# Refining a nanobody against the N-terminal domain of a Sulfurimonas protein, one mutant at a time

The nanobody covered a mixed surface on the N-terminal domain-containing protein from Sulfurimonas sp. One part was a helix displaying Glu71, Met74 and Gln75. Beside it ran strands carrying Val80, Gln81, Lys113, Phe115 and Glu121, and a loop with Glu84, Asn86 and Tyr87. The chain's last three residues, Ile123, Pro124 and Leu125, added a greasy, exposed tail. The surface therefore offered acidic groups, oily patches and open backbone to pair with.

Target: MQTQNNNTTEQRHYRKTVIELYTEAVDKVTSSRLSAQQVSASGNNFTGLNNNILANAQKELGYKSNVWFTEKQMQEQNLVQIDEDNYGVILFSTYLKDIEGTNRKEKALRFYKVFNKDALETIPL

Starting nanobody: QVQLQESGGGLVQAGGSLRLSCAASGTTSGIIWMGWYRQAPGKERELVASIRSGGTTNYADSVKGRFTISRDNAKNTVYLQMNSLKPEDTAVYYCAVVAPTRYNPYVKARYWGQGTQVTVSS

Predicted structure:
């Protein structure tokens, strides 16, 4: 989608929105059909689209672990990336967002990143 | 992104000394850990010495009492003073730091230098 703003329009044209990222993830999951169970660092099962996104990532990237950490969980456990070029895997969630000028809320989509246990290490001694 | 430049390697006789330096440049705020690894031919890379932002140091048993790690925060430089060198200290020495990534200040990564050769002859 192209913006009508100033001289940065072409750069914005190449930036992906949350909806574009979501659509790409759905297409990939649908074509691969991988669904092996994935688990959060807190021990909870991932479900639905997010689980299948991670099942695909695990296979494609060759990870042995099915455990994934959020950025916050990495901070809490003093974990760092082994490779700075590992940007993690994008997952999706919804939240309630205020409709400006009203007392109503609407669902909105956000993304967040998780990192496989095999891509992380404890801060070295 | 952090860039690391090692210097100070070379050839030295057993019992001699060398001082390695590693200067960090780029996004150096938020470095929480600096250290030296080494890798001898046919062996896995091993941690030799480290220093945390709070000043706490750690050493491999094989170098305790002979090597000293220090840092100059103003220059973003870490040093490894290597005394009483032995032939088994021969290796490529790598500087490493833990610092925030360029794209996310809440995510940290380990960054590597290119290495400097240390050769200790009998």
């Amino acid at each position: 989608m192209q913006t009508q703003n100033n001289n940065t329009t072409e750069q914005r044209h190449y930036r992906k929105t949350v909806i574009e990222l979501y659509t790409e993830a759905v297409d990939k999951v649908t074509s691969s059909r991988l669904s092996a169970q994935q688990v959060s660092a807190s021990g909870n099962n991932f479900t639905g689209l997010n689980n299948n996104i991670l099942a695909n990532a695990q296979k494609e990237l060759g990870y042995k672990s099915n455990v994934w950490f959020t950025e916050k969980q990495m901070q809490e456990q003093n974990l760092v990336q082994i490779d700075e070029d590992n940007y993690g895997v994008i997952l999706f969630s919804t939240y309630l967002k205020d409709i400006e000028g009203t007392n109503r809320k609407e669902k909105a989509l956000r993304f967040y990143k998780v990192f496989n246990k095999d891509a992380l290490e404890t801060i070295p001694l | 992104q952090v860039q690391l430049q090692e210097s100070g390697g070379g050839l030295v006789q057993a019992g001699g000394s060398l001082r390695l330096s590693c200067a960090a440049s780029g996004t150096t705020s938020g470095i929480i850990w600096m250290g030296w690894y080494r890798q001898a031919p046919g062996k896995e890379r091993e941690l030799v010495a480290s220093i945390r932002s709070g000043g706490t140091t750690n050493y491999a048993d094989s170098v305790k009492g002979r090597f000293t790690i220090s840092r100059d925060n103003a220059k973003n430089t870490v040093y490894l003073q290597m005394n009483s060198l032995k032939p088994e200290d021969t290796a490529v020495y790598y500087c490493a730091v833990v610092a925030p990534t360029r794209y996310n200040p809440y995510v940290k990564a380990r960054y590597w230098g290119q290495g400097t050769q240390v050769t200790v002859s009998s």

Residues are numbered sequentially along each chain shown. In the starting model, Trp33 of CDR1 and Ser50, Arg52 and Asn58 of CDR2 held the target's tail. CDR3 covered the rest: Tyr103, Asn104, Tyr106 and Val107 lay towards the helix and the Tyr87 loop, while Lys108 and Arg110 paired backbone to backbone with Gln81.

All the structures and binding effects described here were computed, and only experiments could confirm them. Each mutant was built on the best design so far and compared with it.

## 1. Asparagine 104 to serine

This mutant changed one CDR3 residue facing the target's helix, asparagine 104 to serine. The mutation was predicted to be beneficial, by a clear margin, and was carried forward. Asn104 had hydrogen-bonded to the target's Glu71, and Ser104 kept that bond with a shorter side chain. Nearby, the binder's Tyr103 also gained packing against His13 of the target. The smaller polar group probably served Glu71 just as well while letting its surroundings settle.

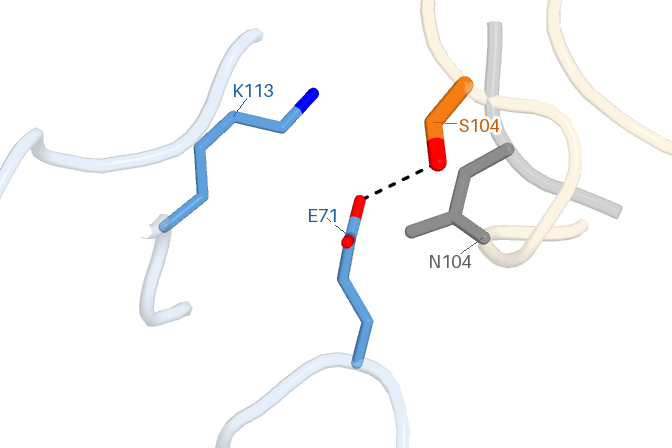
Asparagine 104 to serine, with the old side chain in gray, the new one in orange and the target's Glu71 and Lys113 in blue. Each close-up shows one of several predicted models, with close polar atoms joined by dashes; the discussion ignores those that don't recur across predictions.

## 2. Serine 50 to glycine, tyrosine 103 to phenylalanine, lysine 108 to glutamate

Here one CDR2 mutation was joined by two in CDR3. Together they were expected to reduce affinity severely, so the best design so far stayed in place. Ser50 had hydrogen-bonded to the backbone of Leu125, Tyr103 had bonded to and packed on Tyr87, and Lys108 had packed on Val80 while pairing with Gln81's backbone. The model found no trustworthy placement for the mutant, so its new contacts are unknown. Glycine and phenylalanine both lack the hydroxyl of the residue they replaced, which may have contributed, but the three effects cannot be separated.

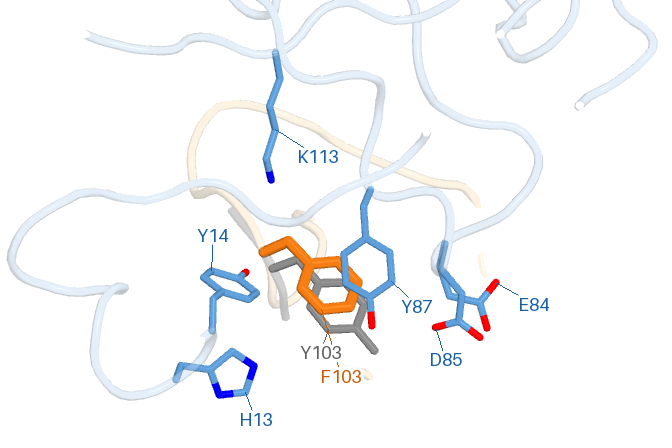
Tyrosine 103 to phenylalanine, shown with the target's His13, Tyr14, Glu84, Asp85, Tyr87 and Lys113.

## 3. Threonine 101 to asparagine, tyrosine 103 to arginine, lysine 108 to proline

All three mutations fell in CDR3. The combination was predicted to impair binding by a large margin and was dropped. Thr101 had made only light contact with Gln81 and Glu84, whereas Tyr103 was engaged with His13 and Tyr87, and Lys108 with Val80 and Gln81. Once more, no reliable bound arrangement emerged. Proline is poorly suited to backbone pairing of the kind Lys108 made with Gln81, a plausible source of trouble, though the other two mutations may share the blame.

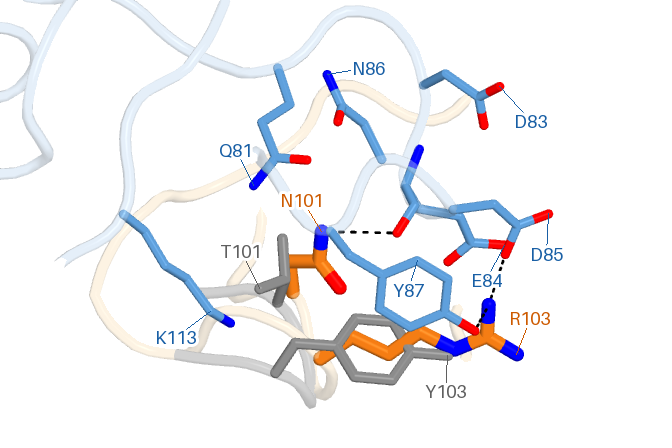
Tyrosine 103 to arginine and threonine 101 to asparagine, near the target's Gln81, Asp83, Glu84, Asp85, Asn86, Tyr87 and Lys113.

## 4. Valine 98 to glycine, tyrosine 106 to aspartate, valine 107 to isoleucine

This mutant altered the start of CDR3 and two neighbors in its middle. The modelled interface deteriorated drastically, and none of the mutations was kept. Val98 had packed on Ile123 in the target's tail, Tyr106 had lightly touched Glu71 and Gln75, and Val107 had nestled against Glu71, Gln81 and Phe115. The mutant's own position could not be modelled with confidence. Aspartate would bring negative charge towards the already negative Glu71, and glycine would remove Val98's oily side chain; either could have hurt.

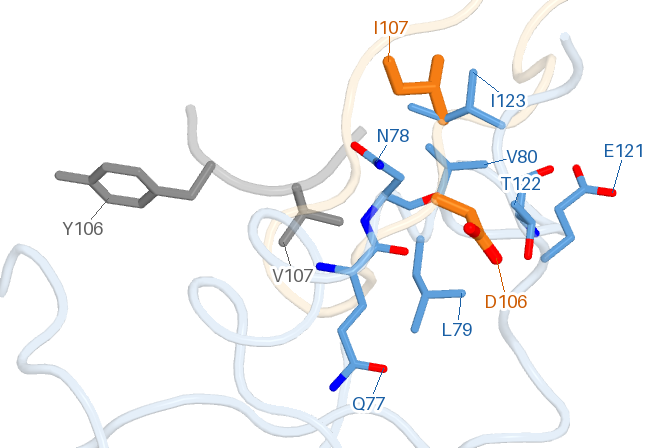
Valine 107 to isoleucine and tyrosine 106 to aspartate, laid onto the earlier design's pose beside the target's Gln77, Asn78, Leu79, Val80, Glu121, Thr122 and Ile123.

## 5. Tyrosine 106 to tryptophan

Position 106, close to the target's helix, was next changed alone, from tyrosine to tryptophan. The mutation was predicted to be neutral, and the best design so far kept its tyrosine. Tyr106 had only grazed Glu71 and Gln75. In the mutant, the backbone of Trp106 hydrogen-bonded to Gln75, but Tyr103 lost its packing on His13. That gain and loss may have roughly cancelled, and the larger aromatic ring brought no evident advantage.

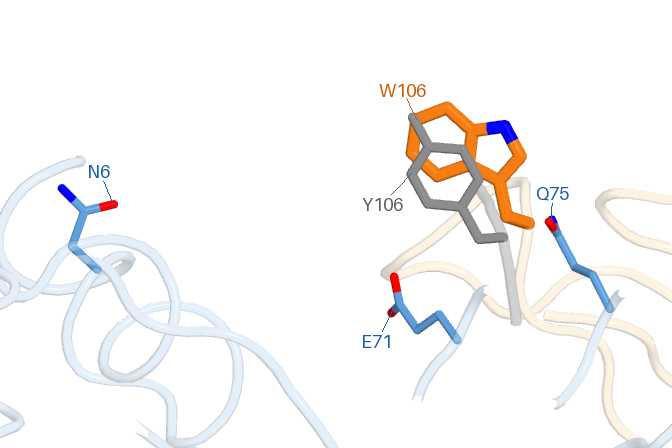
Tyrosine 106 to tryptophan, with the target's Asn6, Glu71 and Gln75.

## 6. Valine 98 to isoleucine

At the start of CDR3, valine 98 became isoleucine, a change of a single added carbon. For so small a mutation, the expected loss of affinity was very large, and valine remained. Val98 had packed on the target's Ile123, so another oily residue might have seemed compatible. Yet no dependable pose was obtained for Ile98. One inference is that this spot has little spare room, but the contacts alone do not explain so large an effect.

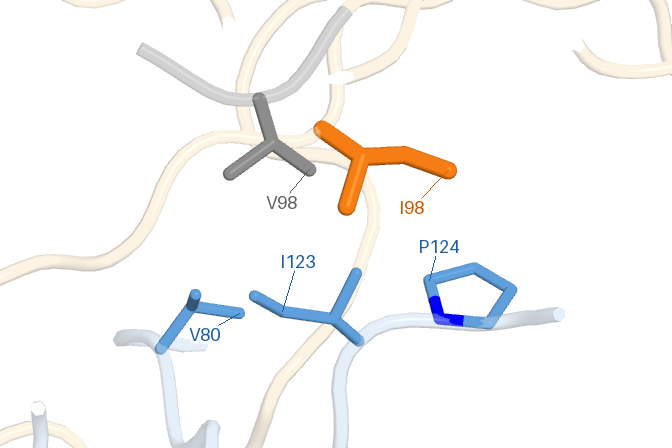
Valine 98 to isoleucine, laid onto the earlier design's pose near the target's Val80, Ile123 and Pro124.

## 7. Tyrosine 106 to leucine

Position 106 was changed again, this time from tyrosine to leucine. The mutation was expected to help, by a clear margin, and leucine joined serine 104 in the best design so far. Where Tyr106 had brushed Glu71 and Gln75, Leu106 packed firmly on Glu71, presumably against the carbon portion of that side chain. The gain came despite the loss of Tyr103's packing on His13, which tryptophan had also lost. A compact, flexible oily side chain seems to suit this place better than a broad ring.

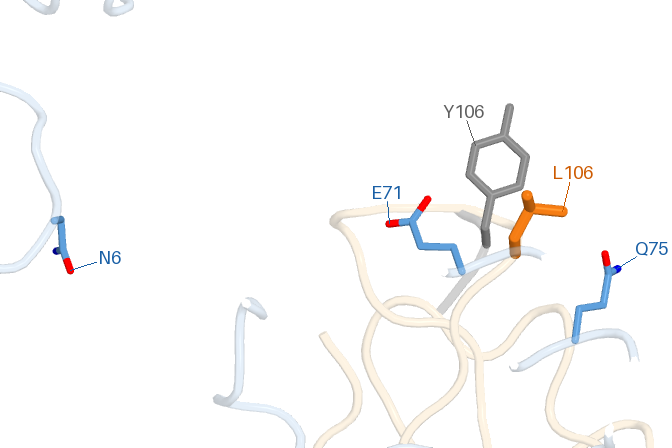
Tyrosine 106 to leucine, beside the target's Asn6, Glu71 and Gln75.

## 8. Tyrosine 103 to histidine

Tyrosine 103, the CDR3 residue lying against the target's Tyr87, was replaced by histidine. Binding was predicted to stay about the same, so the best design so far was unchanged. Tyr103 had both packed on Tyr87 and hydrogen-bonded to it. His103 kept the packing and lost that bond, while its backbone gained one to Lys113. Histidine is also aromatic, which probably let it preserve the stacking surface and offset the exchange of bonds.

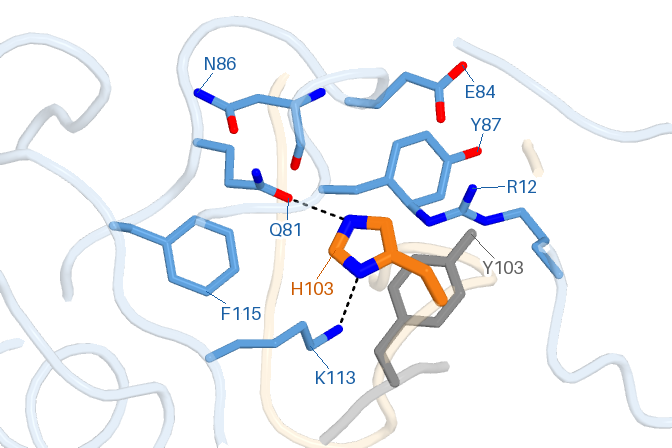
Tyrosine 103 to histidine, with the target's Arg12, Gln81, Glu84, Asn86, Tyr87, Lys113 and Phe115.

## 9. Isoleucine 32 to leucine, serine 50 to tyrosine, asparagine 58 to aspartate

This mutant moved to the CDR1 and CDR2 residues around the target's tail. The mutations were jointly predicted to be highly deleterious, and all were discarded. Ile32 had only touched Ile123, and Leu32 held no lasting contact. Tyr50 packed on Pro124 but gave up Ser50's bond to Leu125's backbone. Asp58 lost Asn58's packing on Leu125, and Trp33 lost its bond to Pro124's backbone. A charged aspartate is a poor match for oily Leu125, although the bulky tyrosine may have done as much harm.

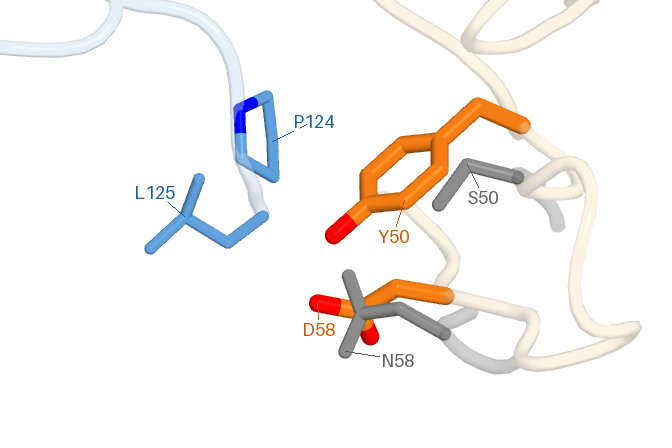
Serine 50 to tyrosine and asparagine 58 to aspartate, around the target's Pro124 and Leu125.

## 10. Lysine 108 to valine, alanine 109 to tyrosine, tyrosine 111 to arginine

Three mutations were made near the end of CDR3, facing Val80, Gln81 and Glu84. Together they were predicted to impair binding, and the best design so far stood. Val108 retained both the packing on Val80 and the backbone pairing with Gln81. Tyr109 still packed on Glu84, and Arg111 formed a salt bridge with it. Leu47 and Val98 even gained packing on the tail. Against this, Arg110 lost its backbone pairing with Gln81 and Tyr103 its bond to Tyr87. The large tyrosine at 109 may have disturbed the strand, but this mutant cannot single it out.

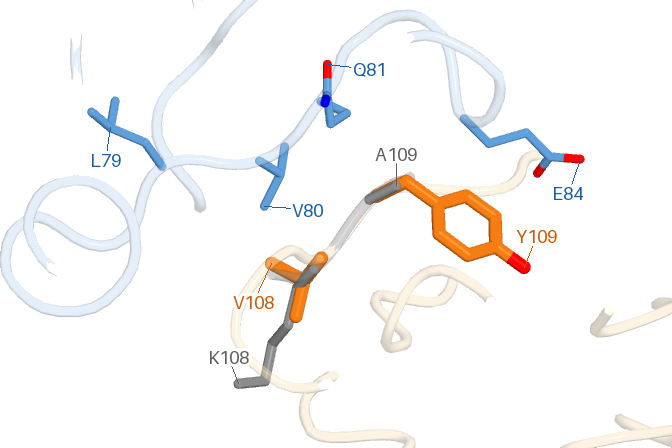
Lysine 108 to valine and alanine 109 to tyrosine, near the target's Leu79, Val80, Gln81 and Glu84.

## 11. Asparagine 58 to histidine, serine 104 to asparagine, leucine 106 to glycine

One CDR2 mutation accompanied two in CDR3, including a return to asparagine at 104. The modelled interface deteriorated overall, and the set was rejected. His58 still packed on Leu125, and Asn104 still bonded to Glu71. Gly106, however, lost leucine's packing on Glu71, keeping only a backbone bond to Gln75. Tyr103 exchanged its bond to Tyr87 for bonds to Gln81 and Asn86's backbone. The missing leucine side chain is the most visible loss, though not a proven cause.

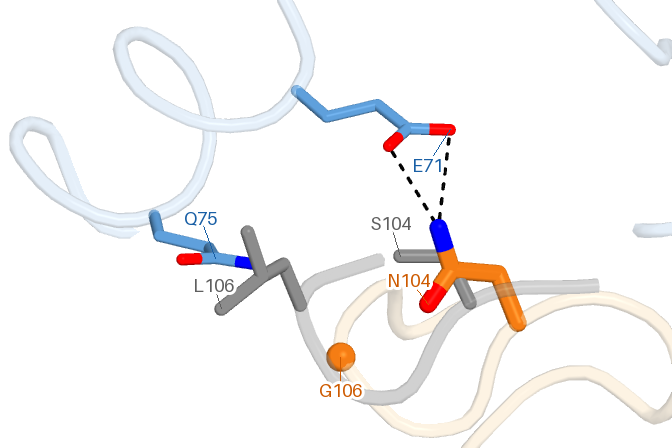
Leucine 106 to glycine and serine 104 to asparagine, with the target's Glu71 and Gln75.

## 12. Serine 50 to valine, arginine 52 to methionine, tyrosine 103 to leucine

Two CDR2 residues at the tail and one CDR3 aromatic were changed together. Affinity was expected to fall steeply, so nothing was carried forward. Val50 lost the bond to Leu125's backbone, and Met52 traded Arg52's bond to Pro124's backbone for packing on Leu125. Leu103 packed on Tyr87 and Phe115 but lost the bond to Tyr87. The whole binder shifted, and Trp33 no longer packed on Pro124. Replacing polar side chains with oily ones probably loosened the hold on the tail's backbone.

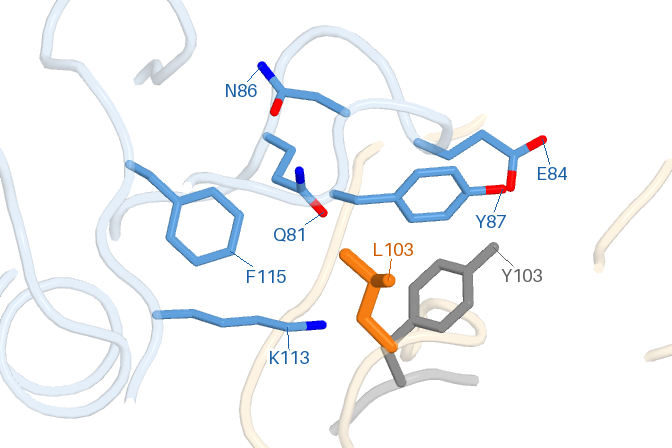
Tyrosine 103 to leucine, beside the target's Gln81, Glu84, Asn86, Tyr87, Lys113 and Phe115.

## 13. Valine 107 to lysine

Valine 107, at the center of CDR3's contact with the helix and strands, became lysine. The mutation was predicted to be deleterious, and valine stayed. The contacts alone might suggest otherwise: Lys107 formed a salt bridge with Glu71, bonded to Gln81 and packed more widely, reaching Met74. But Ser104 lost its bond to Glu71. Placing a charge beside oily Phe115 may also have carried a cost that the new bonds did not repay.

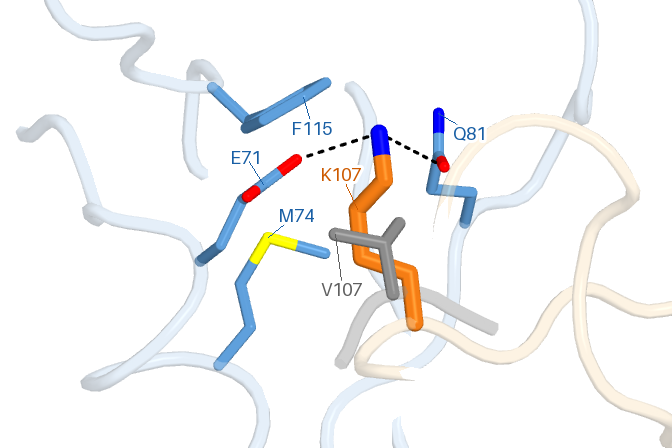
Valine 107 to lysine, with the target's Glu71, Met74, Gln81 and Phe115.

## 14. Valine 98 to isoleucine, with leucine 106 in place

The earlier valine-to-isoleucine mutation at 98 was repeated, now in a design carrying leucine 106. It was again expected to hurt badly, and valine was retained. Val98 touched Val80 and Pro124 only lightly in this version, yet Ile98 once more gave no convincing bound model. The repeated result fits a site with little tolerance for added bulk, although the light contacts leave the size of the effect unexplained.

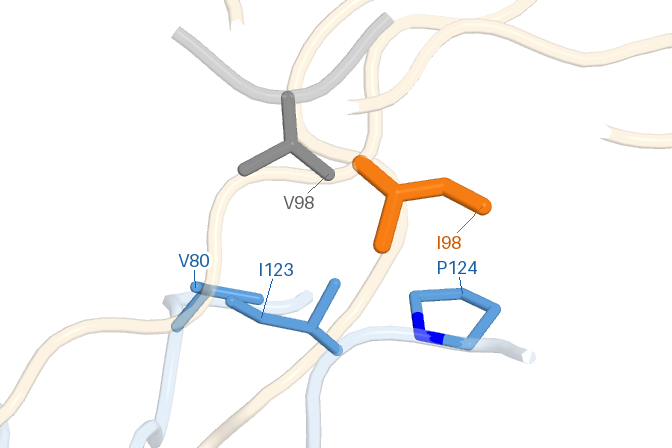
Valine 98 to isoleucine, laid onto the earlier design's pose beside the target's Val80, Ile123 and Pro124.

## 15. Serine 104 to asparagine, leucine 106 to phenylalanine, lysine 108 to arginine

This CDR3 mutant restored asparagine at 104 and altered two neighboring positions. The combination was predicted to impair binding, and the best design so far kept its residues. Asn104 preserved the bond to Glu71, and Arg108 reproduced all of lysine's listed contacts. Phe106 moved its packing from Glu71 to Gln75 and made a backbone bond there, while Tyr103 switched its bond from Tyr87 to Gln81. Phenylalanine's bulkier ring may fit less well than leucine, but the mutations were not tested apart.

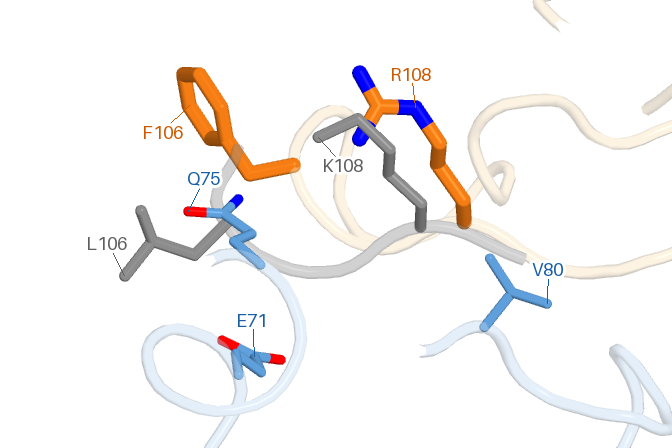
Lysine 108 to arginine and leucine 106 to phenylalanine, near the target's Glu71, Gln75 and Val80.

## 16. Alanine 99 to glycine, threonine 101 to valine, arginine 110 to leucine

Three CDR3 mutations were combined, one of them at a residue paired with Gln81. Together they were predicted to improve binding clearly, and all three were carried forward. Position 99 had no steady contact before or after. Val101 packed on Glu84, where Thr101 had only skimmed Gln81. Leu110 gave up Arg110's salt bridge with Glu121 but kept the backbone pairing with Gln81. Arg102 gained a bond to Tyr87, and Tyr103 now bonded to Gln81 and Asn86's backbone instead of Tyr87. These new bonds may outweigh the lost salt bridge, but the credit cannot be divided among the mutations.

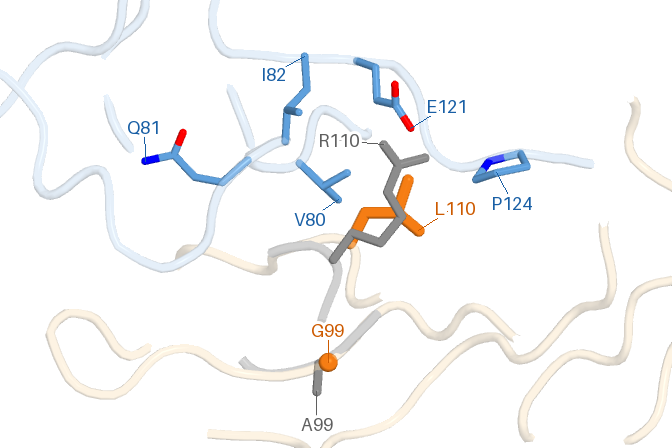
Arginine 110 to leucine and alanine 99 to glycine, around the target's Val80, Gln81, Ile82, Glu121 and Pro124.

## 17. Alanine 109 to lysine

Alanine 109, tucked against Gln81 and Glu84, was changed to lysine. The predicted effect was strongly deleterious, and alanine remained. Lys109 still packed on both target residues, and Val98 gained packing on Ile123. Around it, however, Leu110 lost its backbone pairing with Gln81, Arg102 its bond to Tyr87, and Tyr111 its packing on Glu84. The longer side chain probably crowded its neighbors, and its charge formed no listed salt bridge with Glu84.

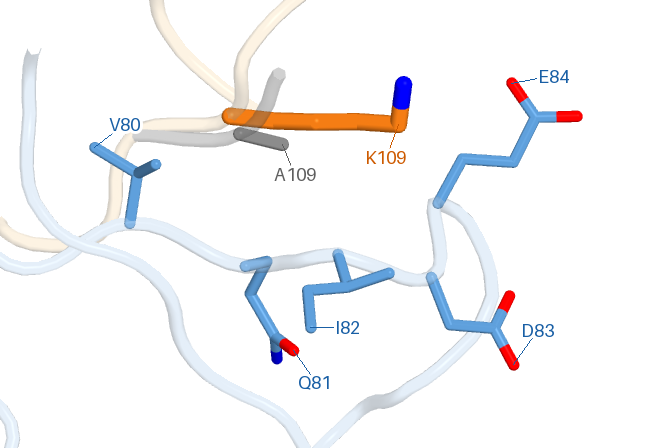
Alanine 109 to lysine, with the target's Val80, Gln81, Ile82, Asp83 and Glu84.

## 18. Leucine 110 to glycine

Finally, leucine 110 was reduced to glycine, leaving no side chain. This was predicted to impair binding severely, and leucine was kept. Leu110's listed contact was backbone pairing with Gln81, which glycine could in principle also make, yet no confident arrangement was found. Glycine's greater flexibility may have made this stretch harder to hold in a pairing shape.

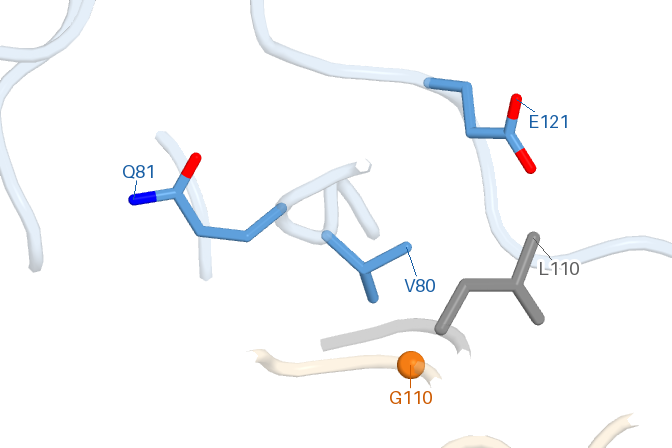
Leucine 110 to glycine, laid onto the earlier design's pose near the target's Val80, Gln81 and Glu121.

The best design overall was therefore the one from the sixteenth mutant. It carried serine 104, leucine 106, glycine 99, valine 101 and leucine 110, and was predicted to bind far better than the starting nanobody, with moderate confidence in its modelled interface.

Final nanobody: QVQLQESGGGLVQAGGSLRLSCAASGTTSGIIWMGWYRQAPGKERELVASIRSGGTTNYADSVKGRFTISRDNAKNTVYLQMNSLKPEDTAVYYCAVVGPVRYSPLVKALYWGQGTQVTVSS

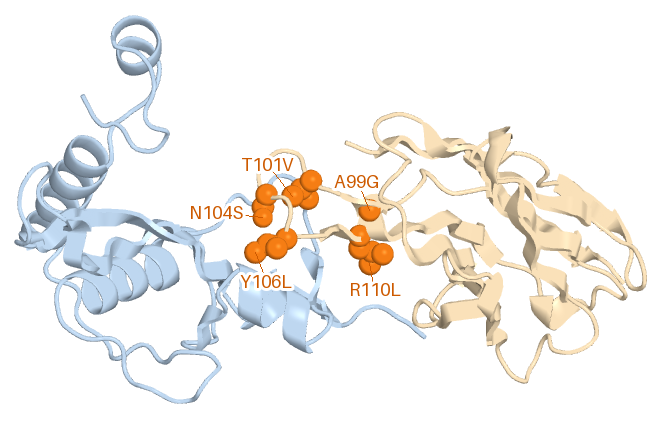
The whole final complex, with the target in pale blue, the binder in pale orange and the side chains that differ from the start as orange spheres.

## What this target wants from a binder

The predictions favored a CDR3 that pairs with Gln81's backbone through positions 108 and 110 while fitting closely around the helix and the Tyr87 loop. At 104, a small polar serine kept the bond to Glu71 and was favored over asparagine. At 106, leucine was favored over tyrosine, while tryptophan merely matched tyrosine. Position 107 favored oily valine over lysine, despite lysine's added bonds to the target.

Position 103 favored an aromatic side chain able to form polar contacts: histidine matched tyrosine, while phenylalanine, arginine and leucine appeared only in failed combinations. Small residues were favored where space seemed short, with valine at 98 and alanine at 109. Leucine at 110 was clearly favored over glycine; its advantage over arginine was seen only alongside the changes at 99 and 101.

At the tail, Trp33, Ser50, Arg52 and Asn58 held Pro124 and Leu125 through packing and bonds to their backbone. Every mutant altering these CDR2 positions fared worse, but always with other mutations, so keeping them is a cautious preference. The same doubt covers lysine 108 and tyrosine 111. The predictions advise against extra bulk at 98 and 109, and against trusting a new salt bridge to make up for a disturbed fit.